Scientist: This site on a Deinococcus PadR family transcriptional regulator mixes greasy helix and strand residues with charged loops. How does a nanobody cover the first without stranding the charges?

The target is MTNRKVTRNALQVLIVMARHPEKHQYALELSRDAEVNVGTIYAVLARLEQQGLVSSTVEGIDPIAEGRPARRYYLLTAEGLAAAREEIRKTQRLMTLGGRINA

The starting nanobody is DVQLQASGGGSVQAGGSLRLSCVASQNVSNFHSLGWYRQVPGSQRERVALIMGPYIEYAGSVEGRFTISRDNAKNSIYLQMNNLKPEDSAVYYCRAVSRYDYWGQGTQVTVSS

Predicted structure:
Amino acid sequence: MTNRKVTRNALQVLIVMARHPEKHQYALELSRDAEVNVGTIYAVLARLEQQGLVSSTVEGIDPIAEGRPARRYYLLTAEGLAAAREEIRKTQRLMTLGGRINA
Amino acid sequence: DVQLQASGGGSVQAGGSLRLSCVASQNVSNFHSLGWYRQVPGSQRERVALIMGPYIEYAGSVEGRFTISRDNAKNSIYLQMNNLKPEDSAVYYCRAVSRYDYWGQGTQVTVSS
């Protein structure tokens, strides 16, 4: 269950989403914030959803009132948050082994 | 359509305790996440505590002093605030996230030194 590897792009997306795990996230925001190419972001998100690490839903807005079409938003699942925290923790351990934090 | 009713705020001296409550109009176990936020006038709202499935997170400034909990039978979430400091003074809002964001109306907490 925890043996599945994630790509570097997928990890970048998970870490960005974990900063605010309760926030409705949109693909173009994630592309910018996670530094994942726009041409790649949708495939990354689809894979993460297939793995059960994110979920997605189309907005329940009135497009006329909002002046735009409904967009698809993404949320971390509980499993996605756990995966992101584990990878953040691993990275922090490597930094501690490699030197000081706030010398 | 979900409604959240926050209560339990008030005035207290530094070092004191308060318990905030938030009652939801539907089952709190049905949300992606539940949380407490606070806001001082002129600043953006800051997340204080979050429940997401089995996971709980706190802002660093309140960790060890505040405890979020929920009671599914009462459709409620709580924030127990101990060892209160003047910088904890704010309007506190409960939040529930699903397809939509739902916010309570807020409850004022004032901590005097």

Colleague: Mutation by mutation, with residues numbered sequentially along each chain, not by an antibody scheme. Every structure and outcome here is computed, not measured.

Scientist: The first round makes L50->A in CDR2 and S98->G in CDR3.

Colleague: Computed binding goes down sharply, with no reliable pose. L50 lies against target E22, and S98's backbone hydrogen-bonds to target H24. Alanine may leave a gap and glycine may loosen the loop.

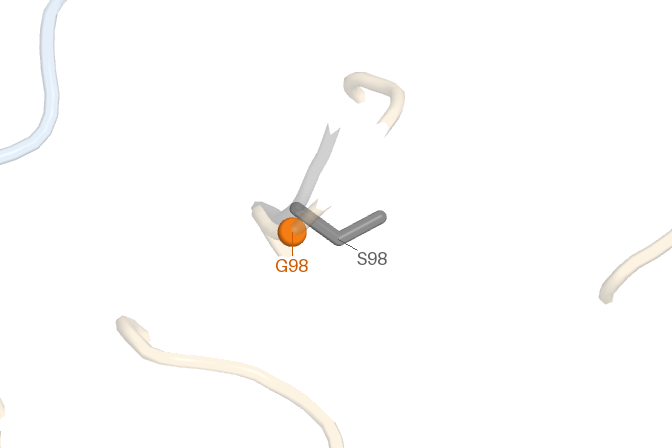
S98->G overlaid on the parent pose with no target residue nearby; close-ups show old side chains gray, new ones orange and target residues blue. Each close-up shows one of several predicted models, with close polar atoms joined by dashes; only those that persist from model to model count as bonds in the text.

Scientist: What about Y55->S in CDR2 with Y100->L in CDR3?

Colleague: Computed binding goes far down, and the placement is uncertain. Y55 covers the target helix at A78, L81 and A82, while Y100 hydrogen-bonds to the backbone of target G60. Serine is probably too small for that helix patch, though either mutation could be responsible.

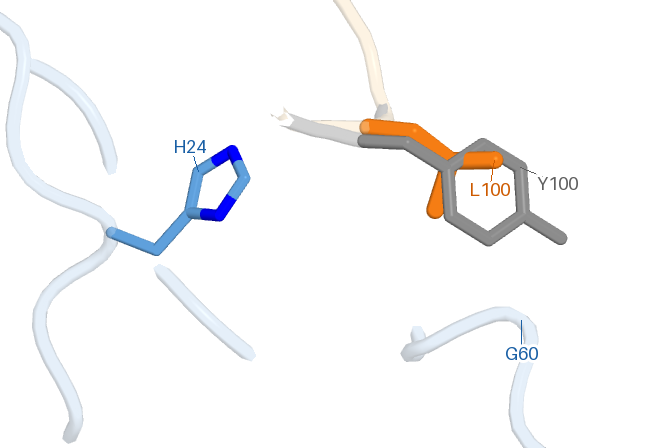
Y100->L overlaid on the parent pose, with target H24 and G60.

Scientist: And S33->F in CDR1 with M52->V in CDR2?

Colleague: Computed binding goes up, and both enter the parent sequence. S33 only grazes target E22, whereas phenylalanine rests on P21 and E22. Valine trades methionine's contacts with target P21, L76, T77 and L81 for A78. Nanobody Y37 loses its hydrogen bond to E22, and nanobody R47 reaches P21 but nears the like-charged target R85. The added nonpolar coverage plausibly outweighs those costs.

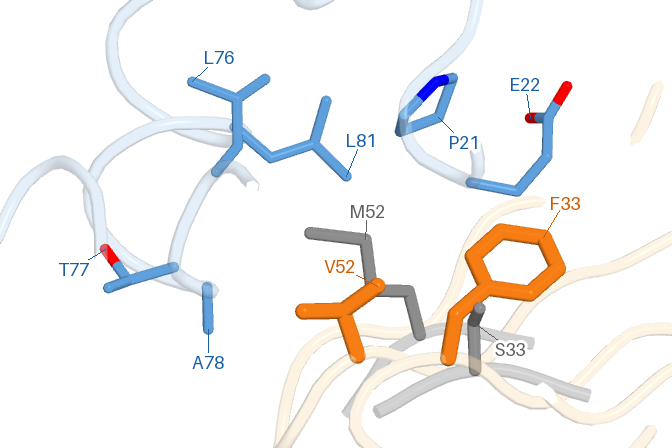
S33->F and M52->V, with target P21, E22, L76, T77, A78 and L81.

Scientist: Y100->F alone?

Colleague: Computed binding holds about level, so the parent keeps tyrosine. Phenylalanine loses the G60 contact and merely brushes target H24, suggesting that the hydrogen bond contributes little.

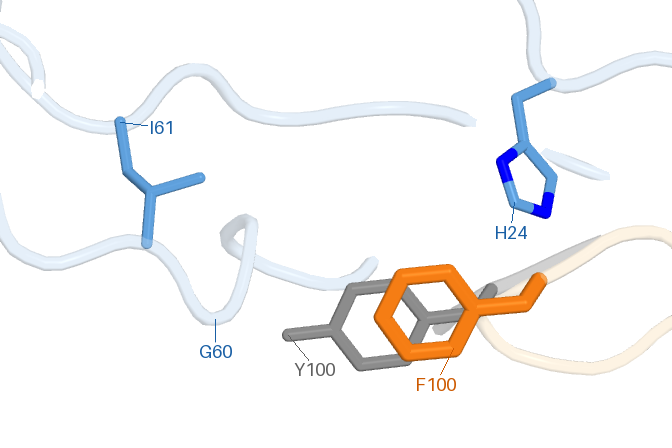
Y100->F, with target H24, G60 and I61.

Scientist: How about V52->F with V97->N in CDR3?

Colleague: Down goes computed binding, steeply, leaving no trustworthy pose. The valines touch target A78 and H24, respectively. A ring may crowd the first spot, and an amide may be too polar for the second.

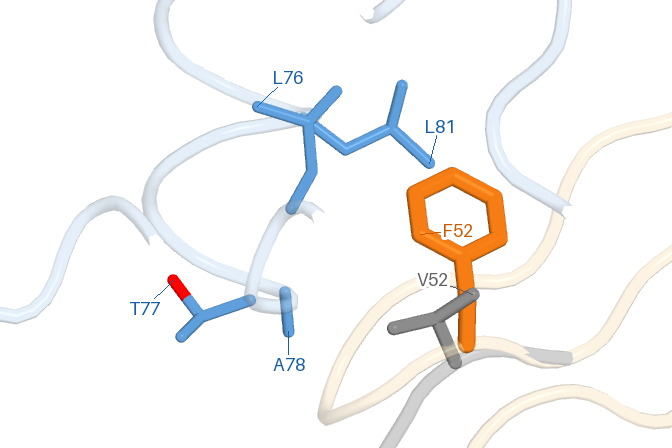
V52->F overlaid on the parent pose, with target L76, T77, A78 and L81.

Scientist: H32->I in CDR1, plus S98->T?

Colleague: Computed binding goes down heavily, and the complex is unresolved. H32 leans on target L75 and hydrogen-bonds to the L76 backbone, which isoleucine's side chain cannot do. Threonine's branch might also disturb S98's backbone bonds to target H24 and Y73.

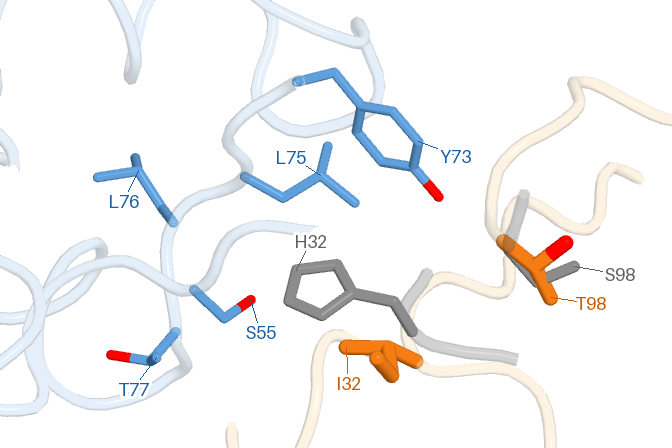
H32->I and S98->T overlaid on the parent pose, with target S55, Y73, L75, L76 and T77.

Scientist: What do E57->D in CDR2 and V97->D do?

Colleague: They send computed binding far down, without a dependable pose. Nanobody E57 forms a salt bridge with target R85 that shorter aspartate may struggle to keep. D97 would replace a nonpolar contact on H24 with a negative charge near target E22.

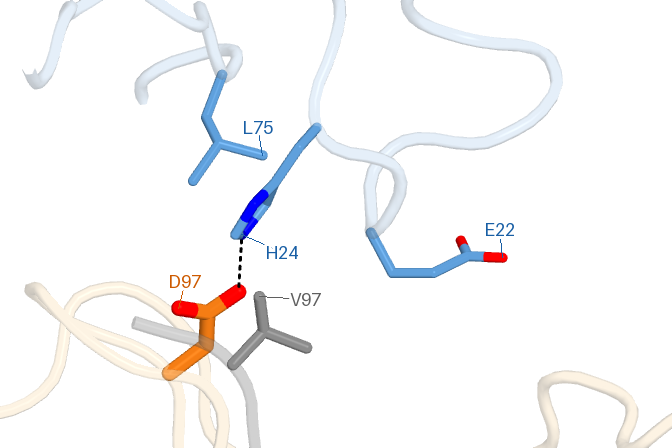
V97->D, with target E22, H24 and L75.

Scientist: L50->F with V97->L?

Colleague: With this pair computed binding goes up, and the parent sequence takes both. L50 by now only skims target P21 and L81; phenylalanine settles against them. Leucine at 97 exchanges target H24 for E22 and L75, while nanobody V52 shifts from A78 to L81. Larger nonpolar side chains seem to fill the space better.

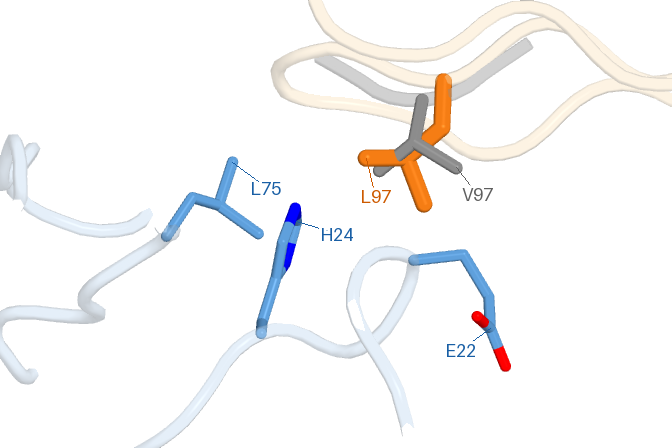
V97->L, with target E22, H24 and L75.

Scientist: F33->K with P54->W in CDR2?

Colleague: Computed binding goes down a long way, and no pose is convincing. Lysine might pair with target E22, but it gives up the ring covering P21. Tryptophan may be too bulky where proline meets target A78.

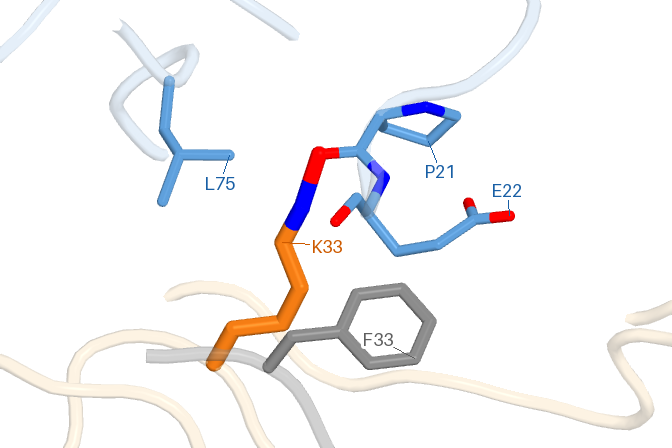
F33->K, with target P21, E22 and L75.

Scientist: V52->L and Y55->K?

Colleague: Computed binding goes down drastically, with the docking in doubt. Both parent residues touch target L81. Leucine may fit differently there, and lysine swaps a flat ring for a positive charge near target R85.

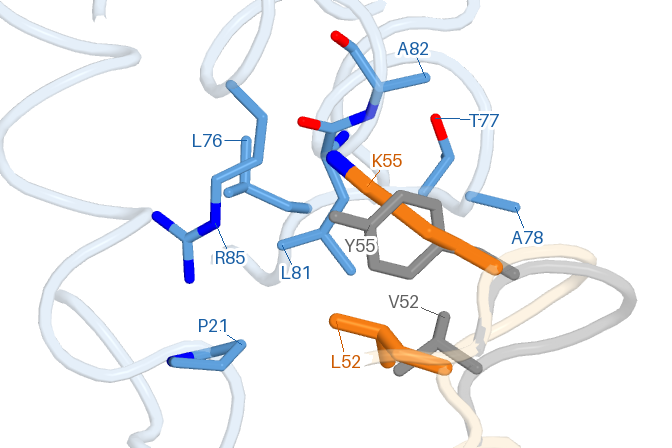
V52->L and Y55->K overlaid on the parent pose, with target P21, L76, T77, A78, L81, A82 and R85.

Scientist: Y55->F with L97->V?

Colleague: Computed binding goes down, though less severely. F55 keeps target A78 and A82 but loses L81, and V97 keeps E22 but loses L75. Each sheds a leucine contact, which could explain the decline.

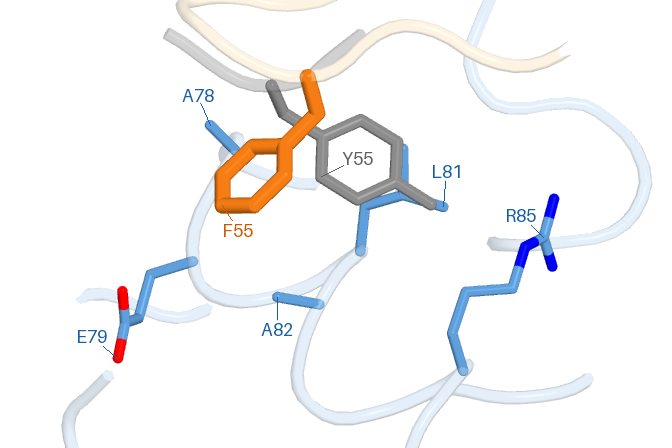
Y55->F, with target A78, E79, L81, A82 and R85.

Scientist: H32->N with R95->T in CDR3?

Colleague: That takes computed binding far down, with no credible pose. Asparagine can hydrogen-bond but offers target L75 less surface than histidine. Threonine removes R95's salt bridge to target E22 and is probably too short to replace its packing.

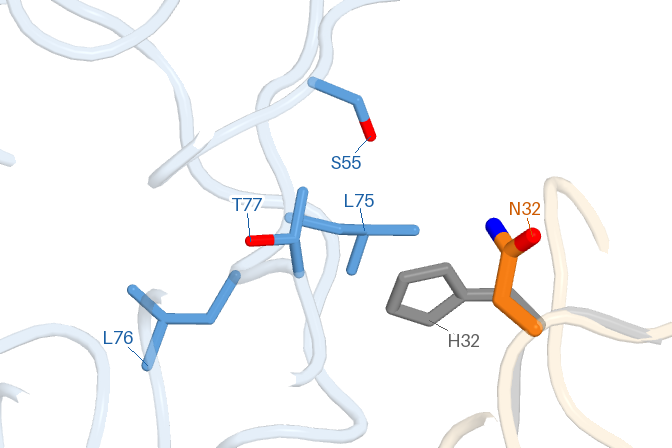
H32->N overlaid on the parent pose, with target S55, L75, L76 and T77.

Scientist: F33->I with R99->D in CDR3?

Colleague: Computed binding goes down markedly, and the arrangement is unclear. Isoleucine lacks the flat face that F33 offers target P21 and E22. R99 touches target G60 and bonds to the V58 backbone, whose carbonyl would not suit aspartate.

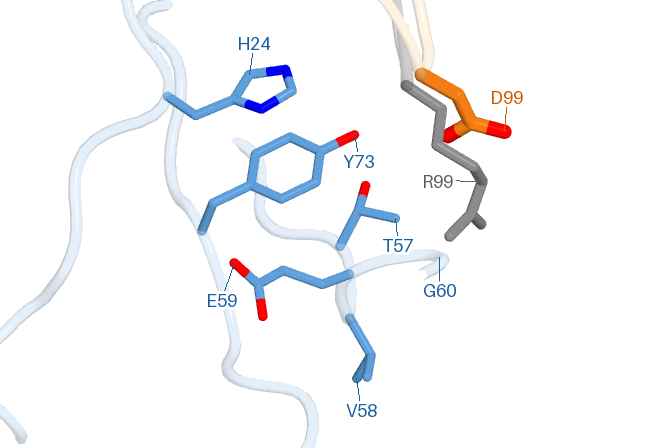
R99->D overlaid on the parent pose, with target H24, T57, V58, E59, G60 and Y73.

Scientist: F50->I and L97->M?

Colleague: Computed binding goes down hard, without a secure pose. Both stay nonpolar, so shape may matter: isoleucine may not span target P21 and L81, and flexible methionine may sit less snugly against E22 and L75.

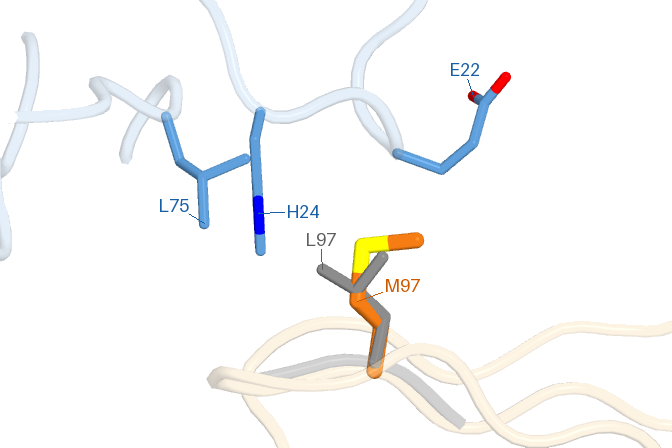
L97->M overlaid on the parent pose, with target E22, H24 and L75.

Scientist: And F50->I paired with F33->Y?

Colleague: Again computed binding goes far down and the pose is unreliable. Sharing I50 with the previous round casts suspicion on it, but tyrosine's hydroxyl could also be awkward beside target P21 and E22.

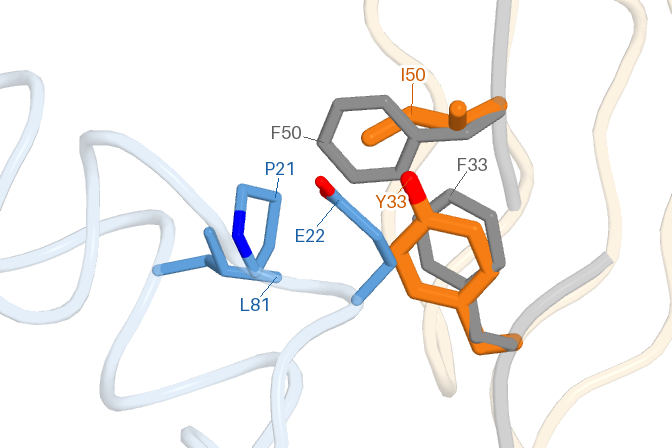
F33->Y and F50->I overlaid on the parent pose, with target P21, E22 and L81.

Scientist: R95->Y by itself?

Colleague: Computed binding goes up, and the mutation is kept. Tyrosine gives up the salt bridge but still lies against target E22 and hydrogen-bonds to its backbone, while framework Y37 gains contact with E22. Framework R47 still pairs with that glutamate, so a second positive charge is perhaps unnecessary.

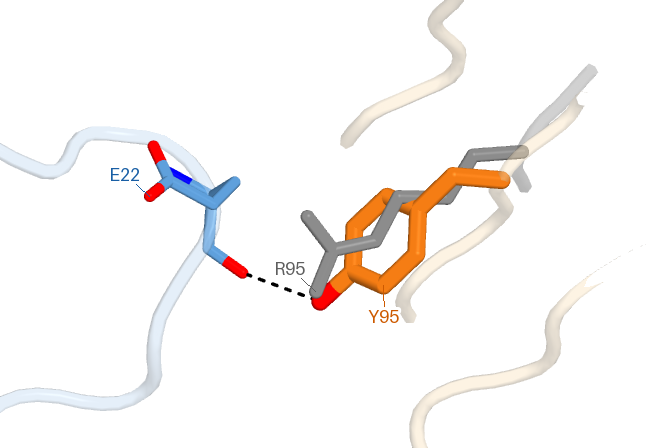
R95->Y, with target E22.

Scientist: Which design comes out best?

Colleague: The one combining S33->F, L50->F, M52->V, R95->Y and V97->L. Its computed binding is far above the start's, with a confidently predicted interface.

Its sequence is DVQLQASGGGSVQAGGSLRLSCVASQNVSNFHFLGWYRQVPGSQRERVAFIVGPYIEYAGSVEGRFTISRDNAKNSIYLQMNNLKPEDSAVYYCYALSRYDYWGQGTQVTVSS

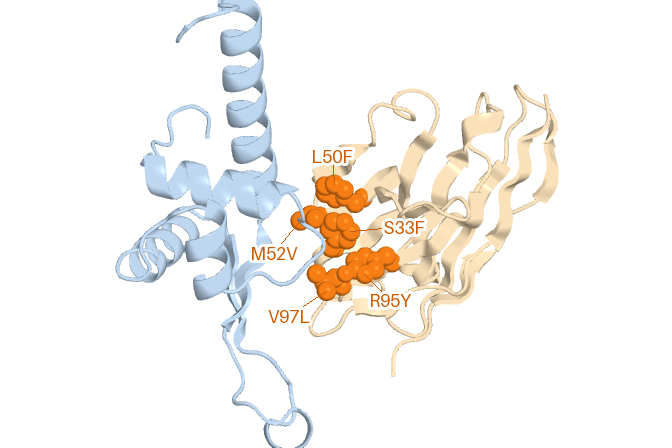
The final complex, with target pale blue, nanobody pale orange and mutated side chains as orange spheres.

Scientist: So what does this target want?

Colleague: The predictions favor aromatic and nonpolar cover around the target's P21-to-H24 loop: phenylalanines at nanobody 33 and 50, leucine at 97, and tyrosine at 95 to bond with the backbone. Against the target helix they favor compact V52 and P54 beside a broad Y55. They also favor keeping H32's bond to the target L76 backbone and the salt bridges from nanobody R47 to E22 and E57 to R85. Position 100 tolerates either tyrosine or phenylalanine.

They disfavor replacing the rings at 33, 50 and 55, adding bulk at 52 or 54, and putting charge at 33, 55 or 97. Those cautions all come from paired mutations, so the blame on any one position remains an inference.